# Mutating a minibinder against a cyanobacterial protein

The starting design is a 75-residue minibinder that lays two helices against a putative restriction endonuclease domain-containing protein from Cyanobacteriota.

Target sequence: MTQTKPRFSTIEEYLNYDDGTDTRYELVNGELVESPNENPINNTIAMLLVSYFLQLGISPYRLAIGHQIEVESSEVSVRQPDLVVHTEESIRALLSGDRIIRLGMPVPQLVVEVVSPGGPSSENYQRDYVEKPREYAARGIGELWQVDPGRAVVNVLELVNGAYQSRPFAGDDPILSPQFPNLQLTAAQLLAVQLYCNSALWGE

Starting binder: NSDENLFRMMVKFAEFVLKNGKNKELVREVLEIIVKAAELGLEAVKKEGSVSDKIIKRMKELLKKLKEILEEAYQ

In silico complex, binder last:
Amino acid sequence: MTQTKPRFSTIEEYLNYDDGTDTRYELVNGELVESPNENPINNTIAMLLVSYFLQLGISPYRLAIGHQIEVESSEVSVRQPDLVVHTEESIRALLSGDRIIRLGMPVPQLVVEVVSPGGPSSENYQRDYVEKPREYAARGIGELWQVDPGRAVVNVLELVNGAYQSRPFAGDDPILSPQFPNLQLTAAQLLAVQLYCNSALWGE
Amino acid sequence: NSDENLFRMMVKFAEFVLKNGKNKELVREVLEIIVKAAELGLEAVKKEGSVSDKIIKRMKELLKKLKEILEEAYQ
């Protein structure tokens, strides 16, 4: 078995890469990092959000799971958020079958990340709370959500003067989205959805 | 097509919820949300008029399947 993962210096090298598998990847400074296998909790949160955005009248083609975003780095970095809500401009800038929003393309309206478990010294925390917000802010993405089941909070980050300002929502608090002011969804409703996954939480 | 693919993901998710959900009331609540969302999503696609009749027909079949999954959750 070979474990030689290619290193990418350009986005074009990544776009041409095909290892013949269905493995999903992120790029961190030119290195492939396998995305976790489909996480039932993350998929449940994403699909519930899809359902609420459809109810707001957002067209299905604007709601994407599996789309990737190139972010600024010393070499090449690509993230795959749990949900992307496209603008008309961002979805139309993608070529047919292309799932990567490259540097220089119009950015999506909202990016949603489900936070992995881990305390402040963990790799998960550094990625989810430090690296990704910095990367998305540099891309100019106007709104980022951190849906954090482990801390029972939904953080809504609004880009203001190049930096995110975070507002937490918990319990029965309605989630206040600057981009989607008519959204009627509480933090508890969104976070309770992890209880539908096959685990001790589903059967409690 | 992206619209149809989202509906296929919604069906897969609904099947997962029905199969794996142990709290029947929560399963029913989620499935009702999914069906209502799919109904509204299909209406949005029809209003836009940018999707072929063949794709709309397949999305209607996917919506029907979602409704059958919801009915099964009440049995």

All structures and binding outcomes here are computed predictions, not measurements.

On binder helix 1, Ser2 and Asp3 sit by the target's Pro60–Tyr61 patch, while Leu6, Met9, Met10 and Phe13 cover a largely nonpolar surface around target Met47 and Leu54. Binder Phe16 reaches target Pro40 and Cys197. After a loop near the target's C-terminal tail, helix 2 runs back past target Ser51 and Gln55 toward Ser59.

## Helix 2 and the connecting loop

Could V45Q weaken the interaction with the target? Yes, it is predicted to weaken it greatly. Binder Val45 rests against target Pro60. Glutamine keeps that contact, but the binder shifts, gaining contacts with the target's tail while helix 1 loses its hydrogen bond to target Tyr61 and some packing. A compact, nonpolar side chain probably suits the proline ring better.

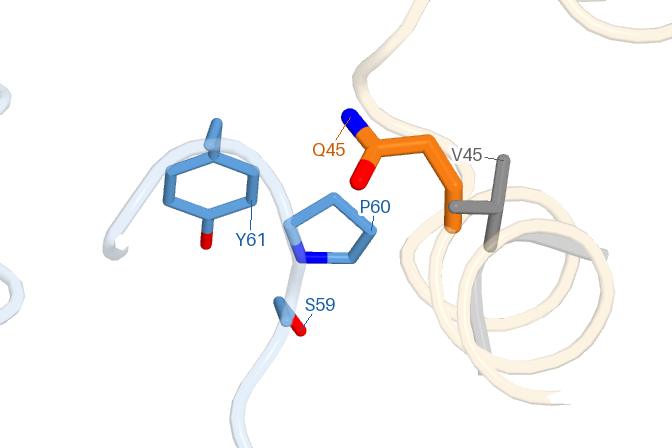
V45Q beside target Ser59, Pro60 and Tyr61, with the old side chain gray, the new one orange and target residues blue. Only one of the repeated predictions is pictured each time, with dashes for its possible hydrogen bonds; some don't hold up in repeat predictions, and the text doesn't count them.

Is binding lost with N20F and A37D? Yes, predicted binding declines sharply. Binder Asn20 only grazes target Asn198, whereas Ala37 sits against target Ser51 and Leu54. The mutant cannot be placed reliably, so its contacts are unknown. Burying a charge beside a leucine could be costly, but either mutation may be responsible.

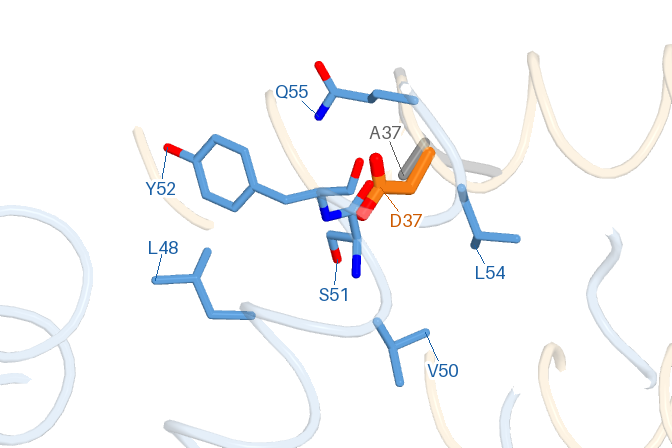
A37D laid onto the earlier design's pose, near target Ser51, Leu54 and Gln55.

Do G21R and K36R compromise binding? Yes, modelled binding is severely compromised. Binder Gly21 lies in the loop, brushing target Tyr196 and Trp202, and Lys36 just reaches target Gln55. No dependable binding arrangement emerges for the mutant, and such light contacts do not explain why. The loop may need backbone angles that glycine adopts more easily than arginine.

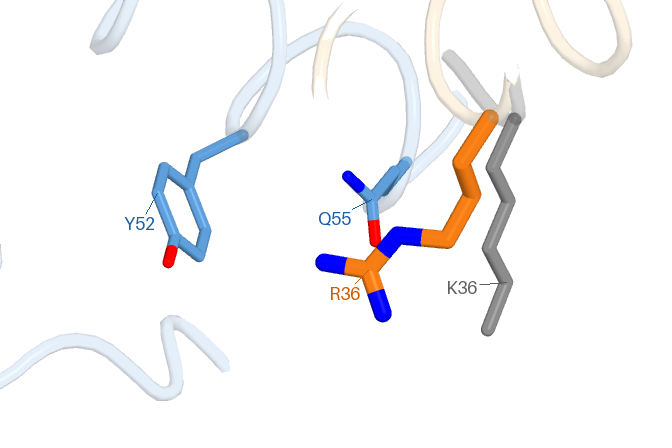
K36R laid onto the earlier design's pose, with target Tyr52 and Gln55.

For binding to the target, is the E48D mutant an upgrade or a downgrade? A large predicted downgrade. Binder Glu48 forms a hydrogen bond with target Ser59, while aspartate makes no consistent target contact. The charge is the same and the side chain is one carbon shorter, so reach is the likely difference.

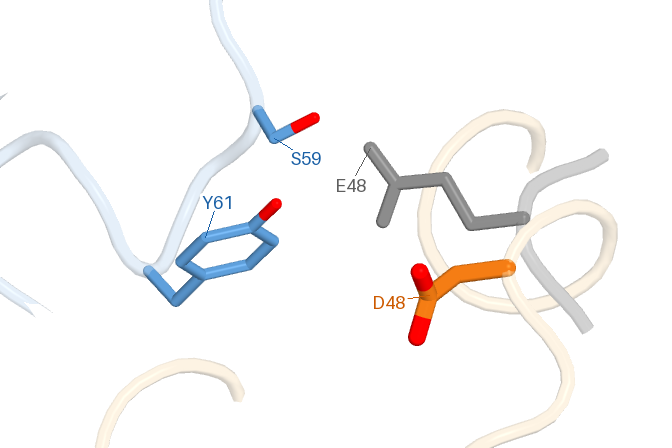
E48D with target Ser59 and Tyr61.

Do I33N and A37W strengthen the binder's hold on the target? No, binding is expected to get much weaker. Binder Ile33 skims the target helix from Leu48 to Gln55, and Ala37 fits against the same helix. The mutant's placement is uncertain. Tryptophan may be too bulky here, and asparagine removes nonpolar surface, but the effects cannot be separated.

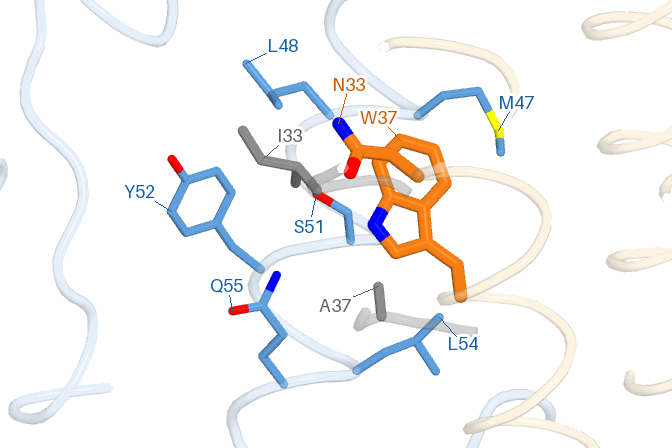
A37W and I33N facing target Leu48, Ser51, Tyr52, Leu54 and Gln55.

Is the I34V mutant at least as good as the running best, still the starting design? Yes, and its predicted binding is far stronger. Both isoleucine and valine make only glancing contact with target Ser51, so the contacts do not explain the gain. Removing one carbon might let helix 2 settle more comfortably. I34V is carried forward.

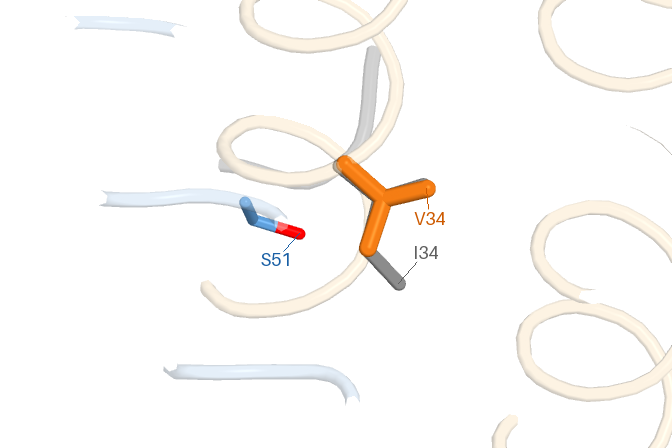
I34V next to target Ser51.

## Helix 1 and its neighbours across the interface

Could M9F weaken the interaction? Yes, the prediction is a much weaker one. Binder Met9 lies against target Met47 and Ile65. Phenylalanine keeps both and adds target Asn43, but the binder shifts and its Leu6 leaves target Val50, Leu54 and Leu63. The rigid ring seems to gain local contact at the expense of neighbouring packing.

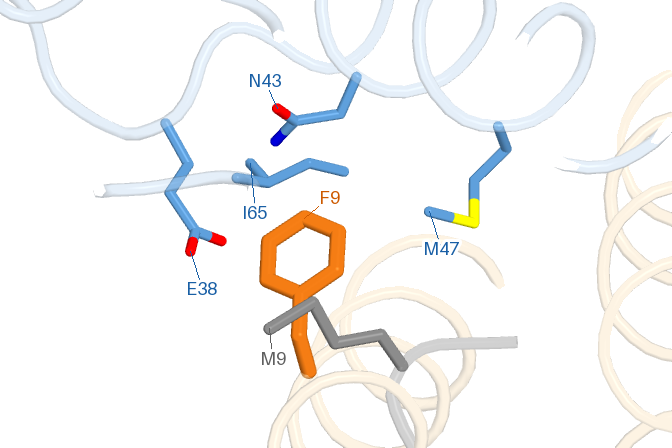
M9F among target Glu38, Asn43, Met47 and Ile65.

Is binding lost with F7V? Yes, computed binding declines. Binder Phe7 lightly touches target Pro60, and valine has no lasting contact with the target. So faint a contact is an incomplete explanation; the ring may also support the binder's own helices.

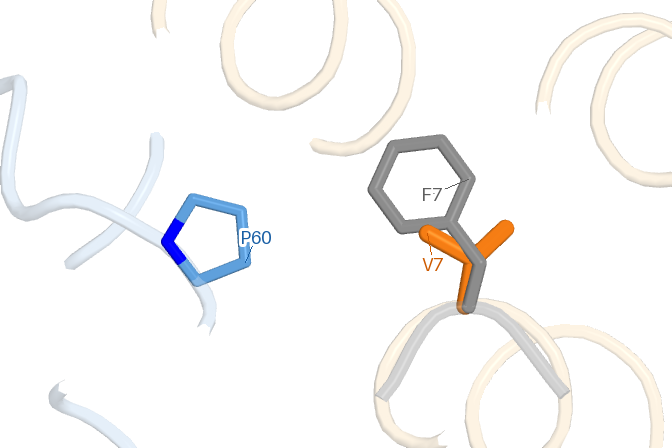
F7V near target Pro60.

Do D3I and A37G compromise binding? They don't; they are predicted to strengthen it. Binder Ile3 stays against target Pro60 and Tyr61, although it gives up aspartate's hydrogen bond to the Tyr61 backbone. Binder Gly37 only skims the surface that alanine pressed against, and Leu6 loses target Leu54 and Leu63. A more nonpolar position 3 or extra room at 37 could account for the gain. Both mutations join I34V in the running best.

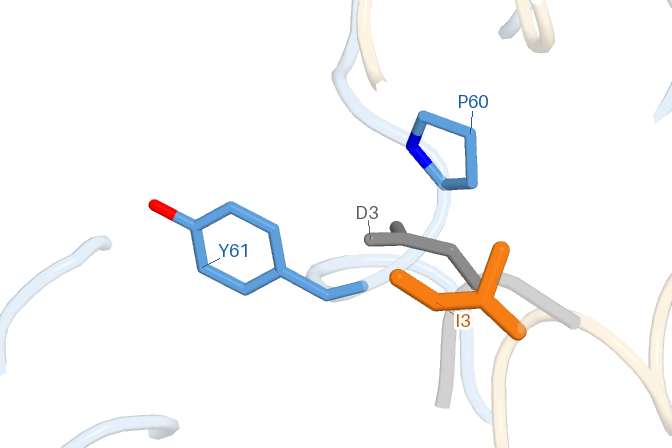
D3I beside target Pro60 and Tyr61.

Is the mutant with V17E and E48Q an upgrade or a downgrade? A steep downgrade in predicted binding. Binder position 17 trades nonpolar packing against target Tyr196 for a hydrogen bond to it. Binder Gln48 still lies against target Tyr61 but lacks the bond to Ser59, and binder Phe16 loses target Cys197. Either mutation could be at fault; a new hydrogen bond need not repay the cost of stripping water from a charge.

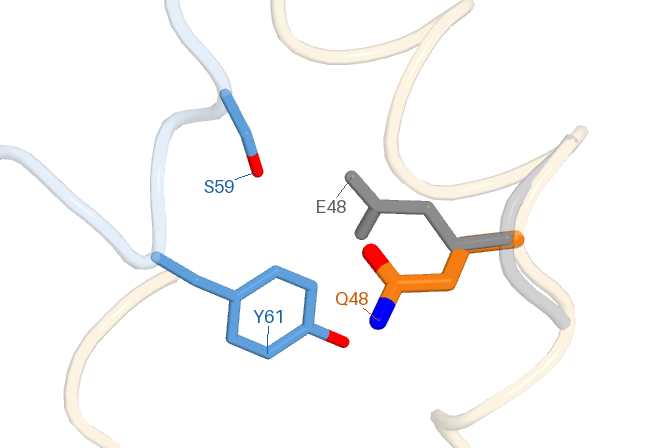
E48Q with target Ser59 and Tyr61.

Do I3V and V34K strengthen the binder's hold? No, modelled binding gets far weaker. Binder Val3 keeps isoleucine's contacts with target Pro60 and Tyr61. Binder Lys34 extends past target Ser51 to brush Met47 and Leu48, and new contacts appear elsewhere with target Tyr61 and Leu201. A long, charged side chain near nonpolar residues is the likelier cause, though it is not tested alone.

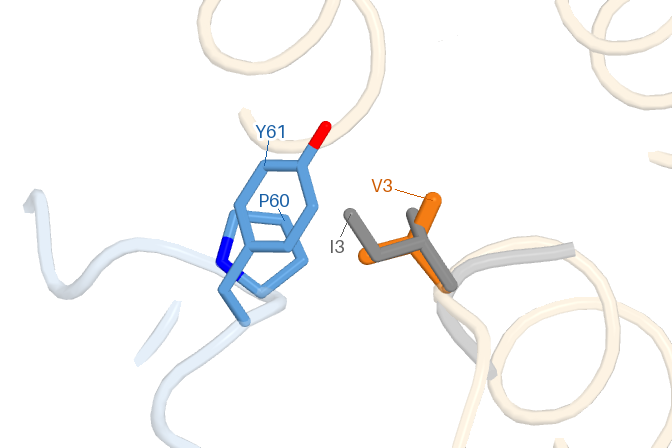
I3V beside target Pro60 and Tyr61.

Does the mutant with L6W and F16T at least match the running best? No, its predicted binding falls far short. Binder Trp6 keeps target Val50 but exchanges Pro60 for Met47 and Leu63. Binder Phe16 covers target Pro40, Thr44, Cys197 and Trp202, whereas threonine merely grazes Tyr196. Binder Met9 also loses target Ile65. Crowding at one end of helix 1 and lost coverage at the other may both contribute.

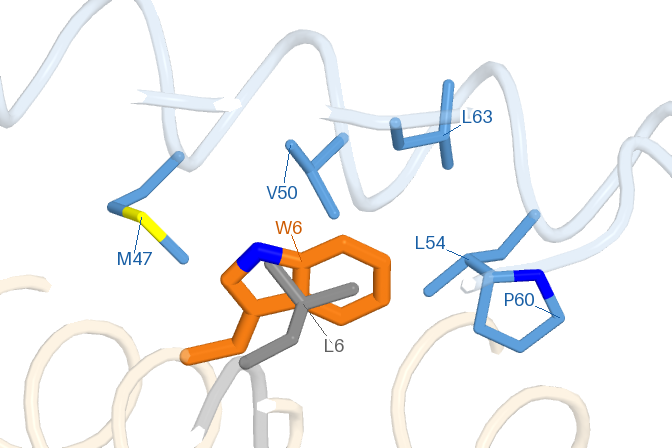
L6W among target Met47, Val50, Leu54, Pro60 and Leu63.

## The loop and the start of helix 2

Could V30I weaken the interaction? Unlikely; it is predicted to stay similar. In the running best, binder Val30 has only slight contact with target Leu48 and Val193, as does isoleucine in the mutant. There appears to be room for the extra carbon, although binder Phe16 loses target Pro40. Valine stays.

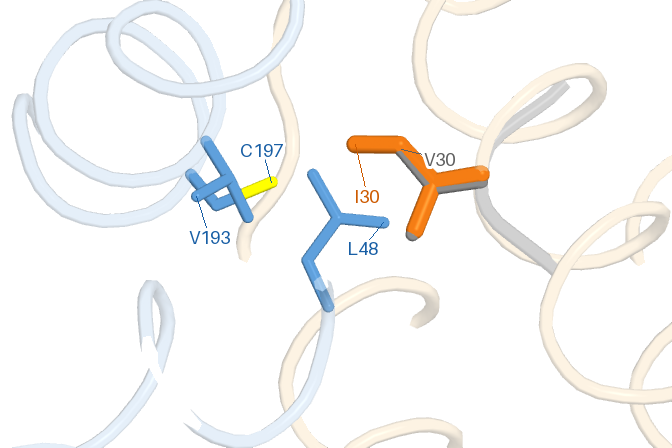
V30I with target Leu48, Val193 and Cys197.

Is binding lost with E29N? No, it is expected to be preserved. Binder Glu29 just reaches target Gln189, asparagine has no stable target contact, and binder Phe16 again leaves target Pro40. Neither contact seems to contribute much. The running best is unchanged.

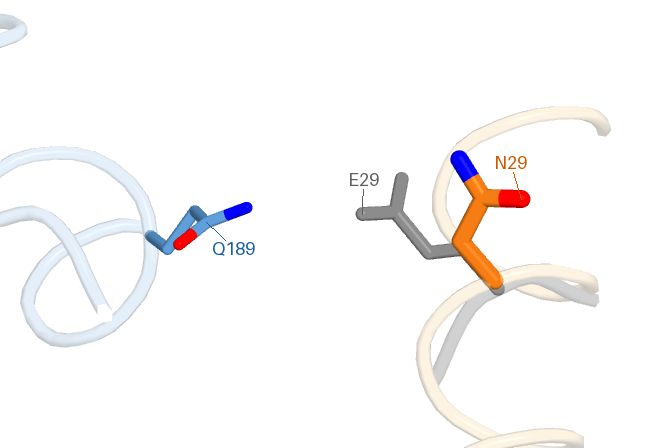
E29N near target Gln189.

Do K22L and I33M compromise binding? No, predicted binding stays about the same. Binder Leu22 settles against target Tyr196, which lysine only brushes. Binder Met33 keeps target Ser51 and Tyr52 and adds Leu48, but its backbone no longer bonds to Gln55. Elsewhere, the hydrogen bond from binder Glu48 to target Ser59 disappears, while one forms from binder Ser50 to target Tyr61. Gains and losses may cancel, and neither mutation is kept.

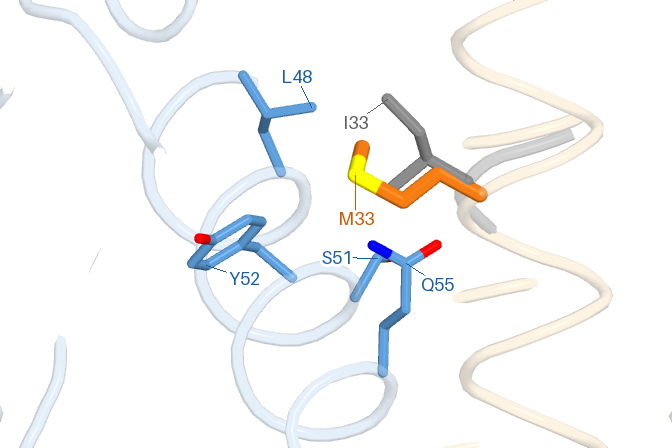
I33M facing target Leu48, Ser51, Tyr52 and Gln55.

## Around target Gln55 and Pro60

Is the mutant with I3S and L40A an upgrade or a downgrade? A predicted upgrade. Binder Ser3 keeps target Pro60 but loses Tyr61. Binder Leu40 leans on target Gln55, while alanine only skims it and Leu54. Meanwhile binder Leu6 regains target Leu63, and contacts rearrange around target Leu195, Tyr196 and Cys197. Smaller side chains may let the whole binder seat better, though neither mutation can be credited alone. Both enter the running best.

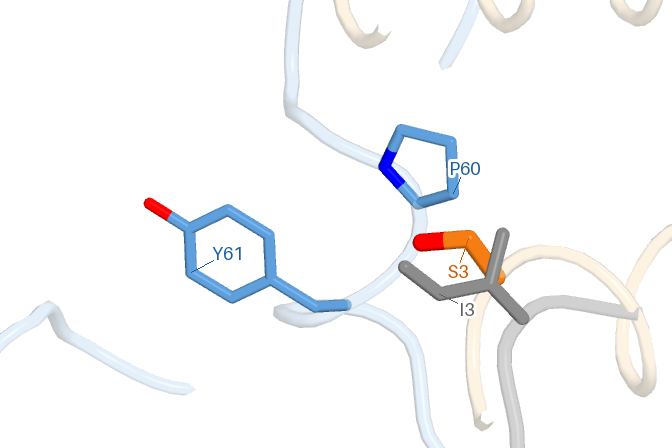
I3S beside target Pro60 and Tyr61.

Do K36R and A44K strengthen the binder's hold? No, computed binding stays roughly where it is. Binder Arg36 lies against target Gln55, as lysine does. Binder Ala44 hardly reaches the target, whereas Lys44 meets target Ser59 and forms a hydrogen bond with the Gly57 backbone. Binder Ser3 loses target Pro60. Neither mutation is kept. The tolerance of K36R here points toward G21R as the earlier problem, although the surrounding sequence differs.

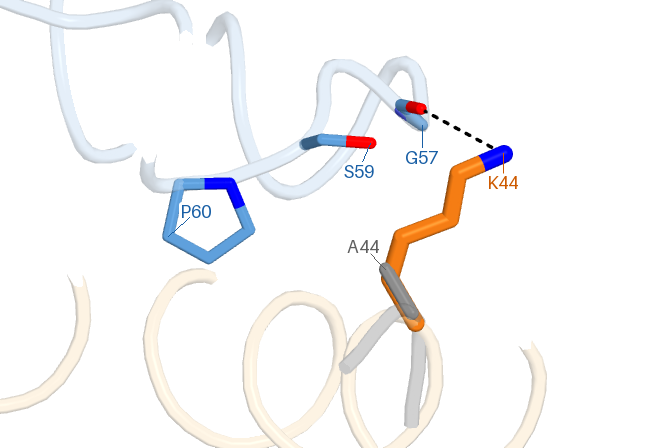
A44K with target Gly57, Ser59 and Pro60.

Does the G41I mutant clear the bar set by the running best? No, it is predicted to fall far short. Binder Gly41 sits just within reach of target Leu54 and Pro60, and with isoleucine there the binder has no reliable placement. Glycine probably permits a close approach that a branched side chain blocks.

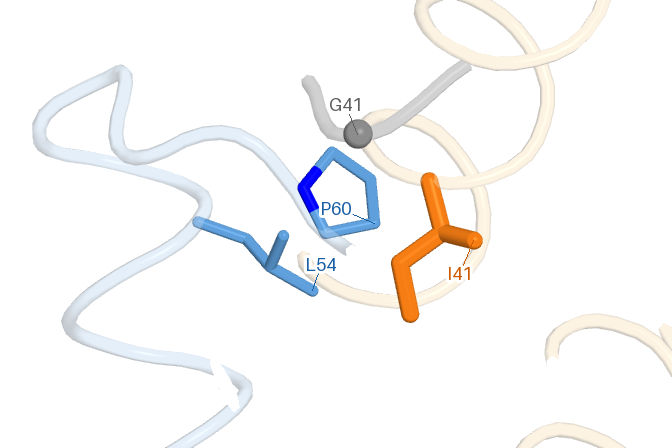
G41I near target Leu54 and Pro60.

## The whole interface

The best design overall carries D3S, I34V, A37G and L40A relative to the start. Its interface is confidently modelled, and its predicted binding is far better than the starting design's.

Its sequence: NSSENLFRMMVKFAEFVLKNGKNKELVREVLEIVVKGAEAGLEAVKKEGSVSDKIIKRMKELLKKLKEILEEAYQ

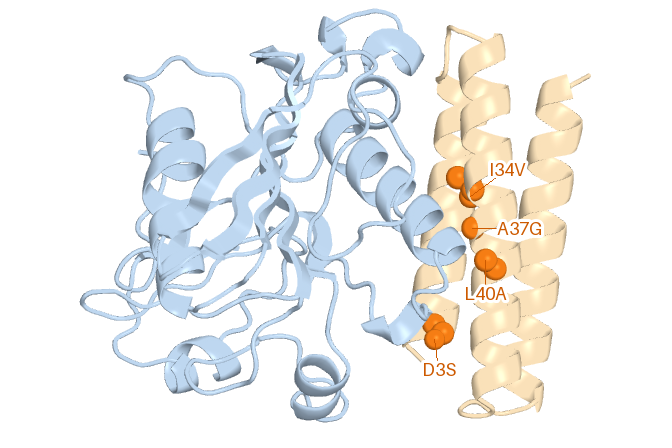
The final complex, with the target pale blue, the binder pale orange and side chains that differ from the start as orange spheres.

The predictions favor a nonpolar face on binder helix 1: Leu6 against target Val50, Pro60 and Leu63; Met9, Met10 and Phe13 around target Met47; and Phe16 and Val17 toward target Tyr196 and Leu195. Flexible methionine is preferred to phenylalanine at 9, and phenylalanine to valine at 7. In the best design, the loop backbone at binder Lys22 and Asn23 also forms hydrogen bonds with target Leu195, while binder Leu26 and Val27 pack beside it.

On helix 2, they favor small side chains facing target Ser51, Leu54 and Gln55: valine at 34, glycine at 41 and, on the evidence of paired mutations, glycine at 37 and alanine at 40. Farther along, they favor nonpolar Val45 against target Pro60, and the full reach of Glu48 toward target Ser59 and Tyr61. Binder positions 22, 29, 30, 33, 36 and 44 each tolerate some change without predicted benefit.

The predictions argue against bulk at 41, a longer polar side chain at 45 and a shorter one at 48. Less certainly, because those mutations come in pairs, they disfavor charge at 17, 34 or 37, tryptophan at 6 or 37, and the loss of Phe16 or Gly21. Overall, they favor keeping helix 1 well packed while leaving helix 2 room to lie close to the target.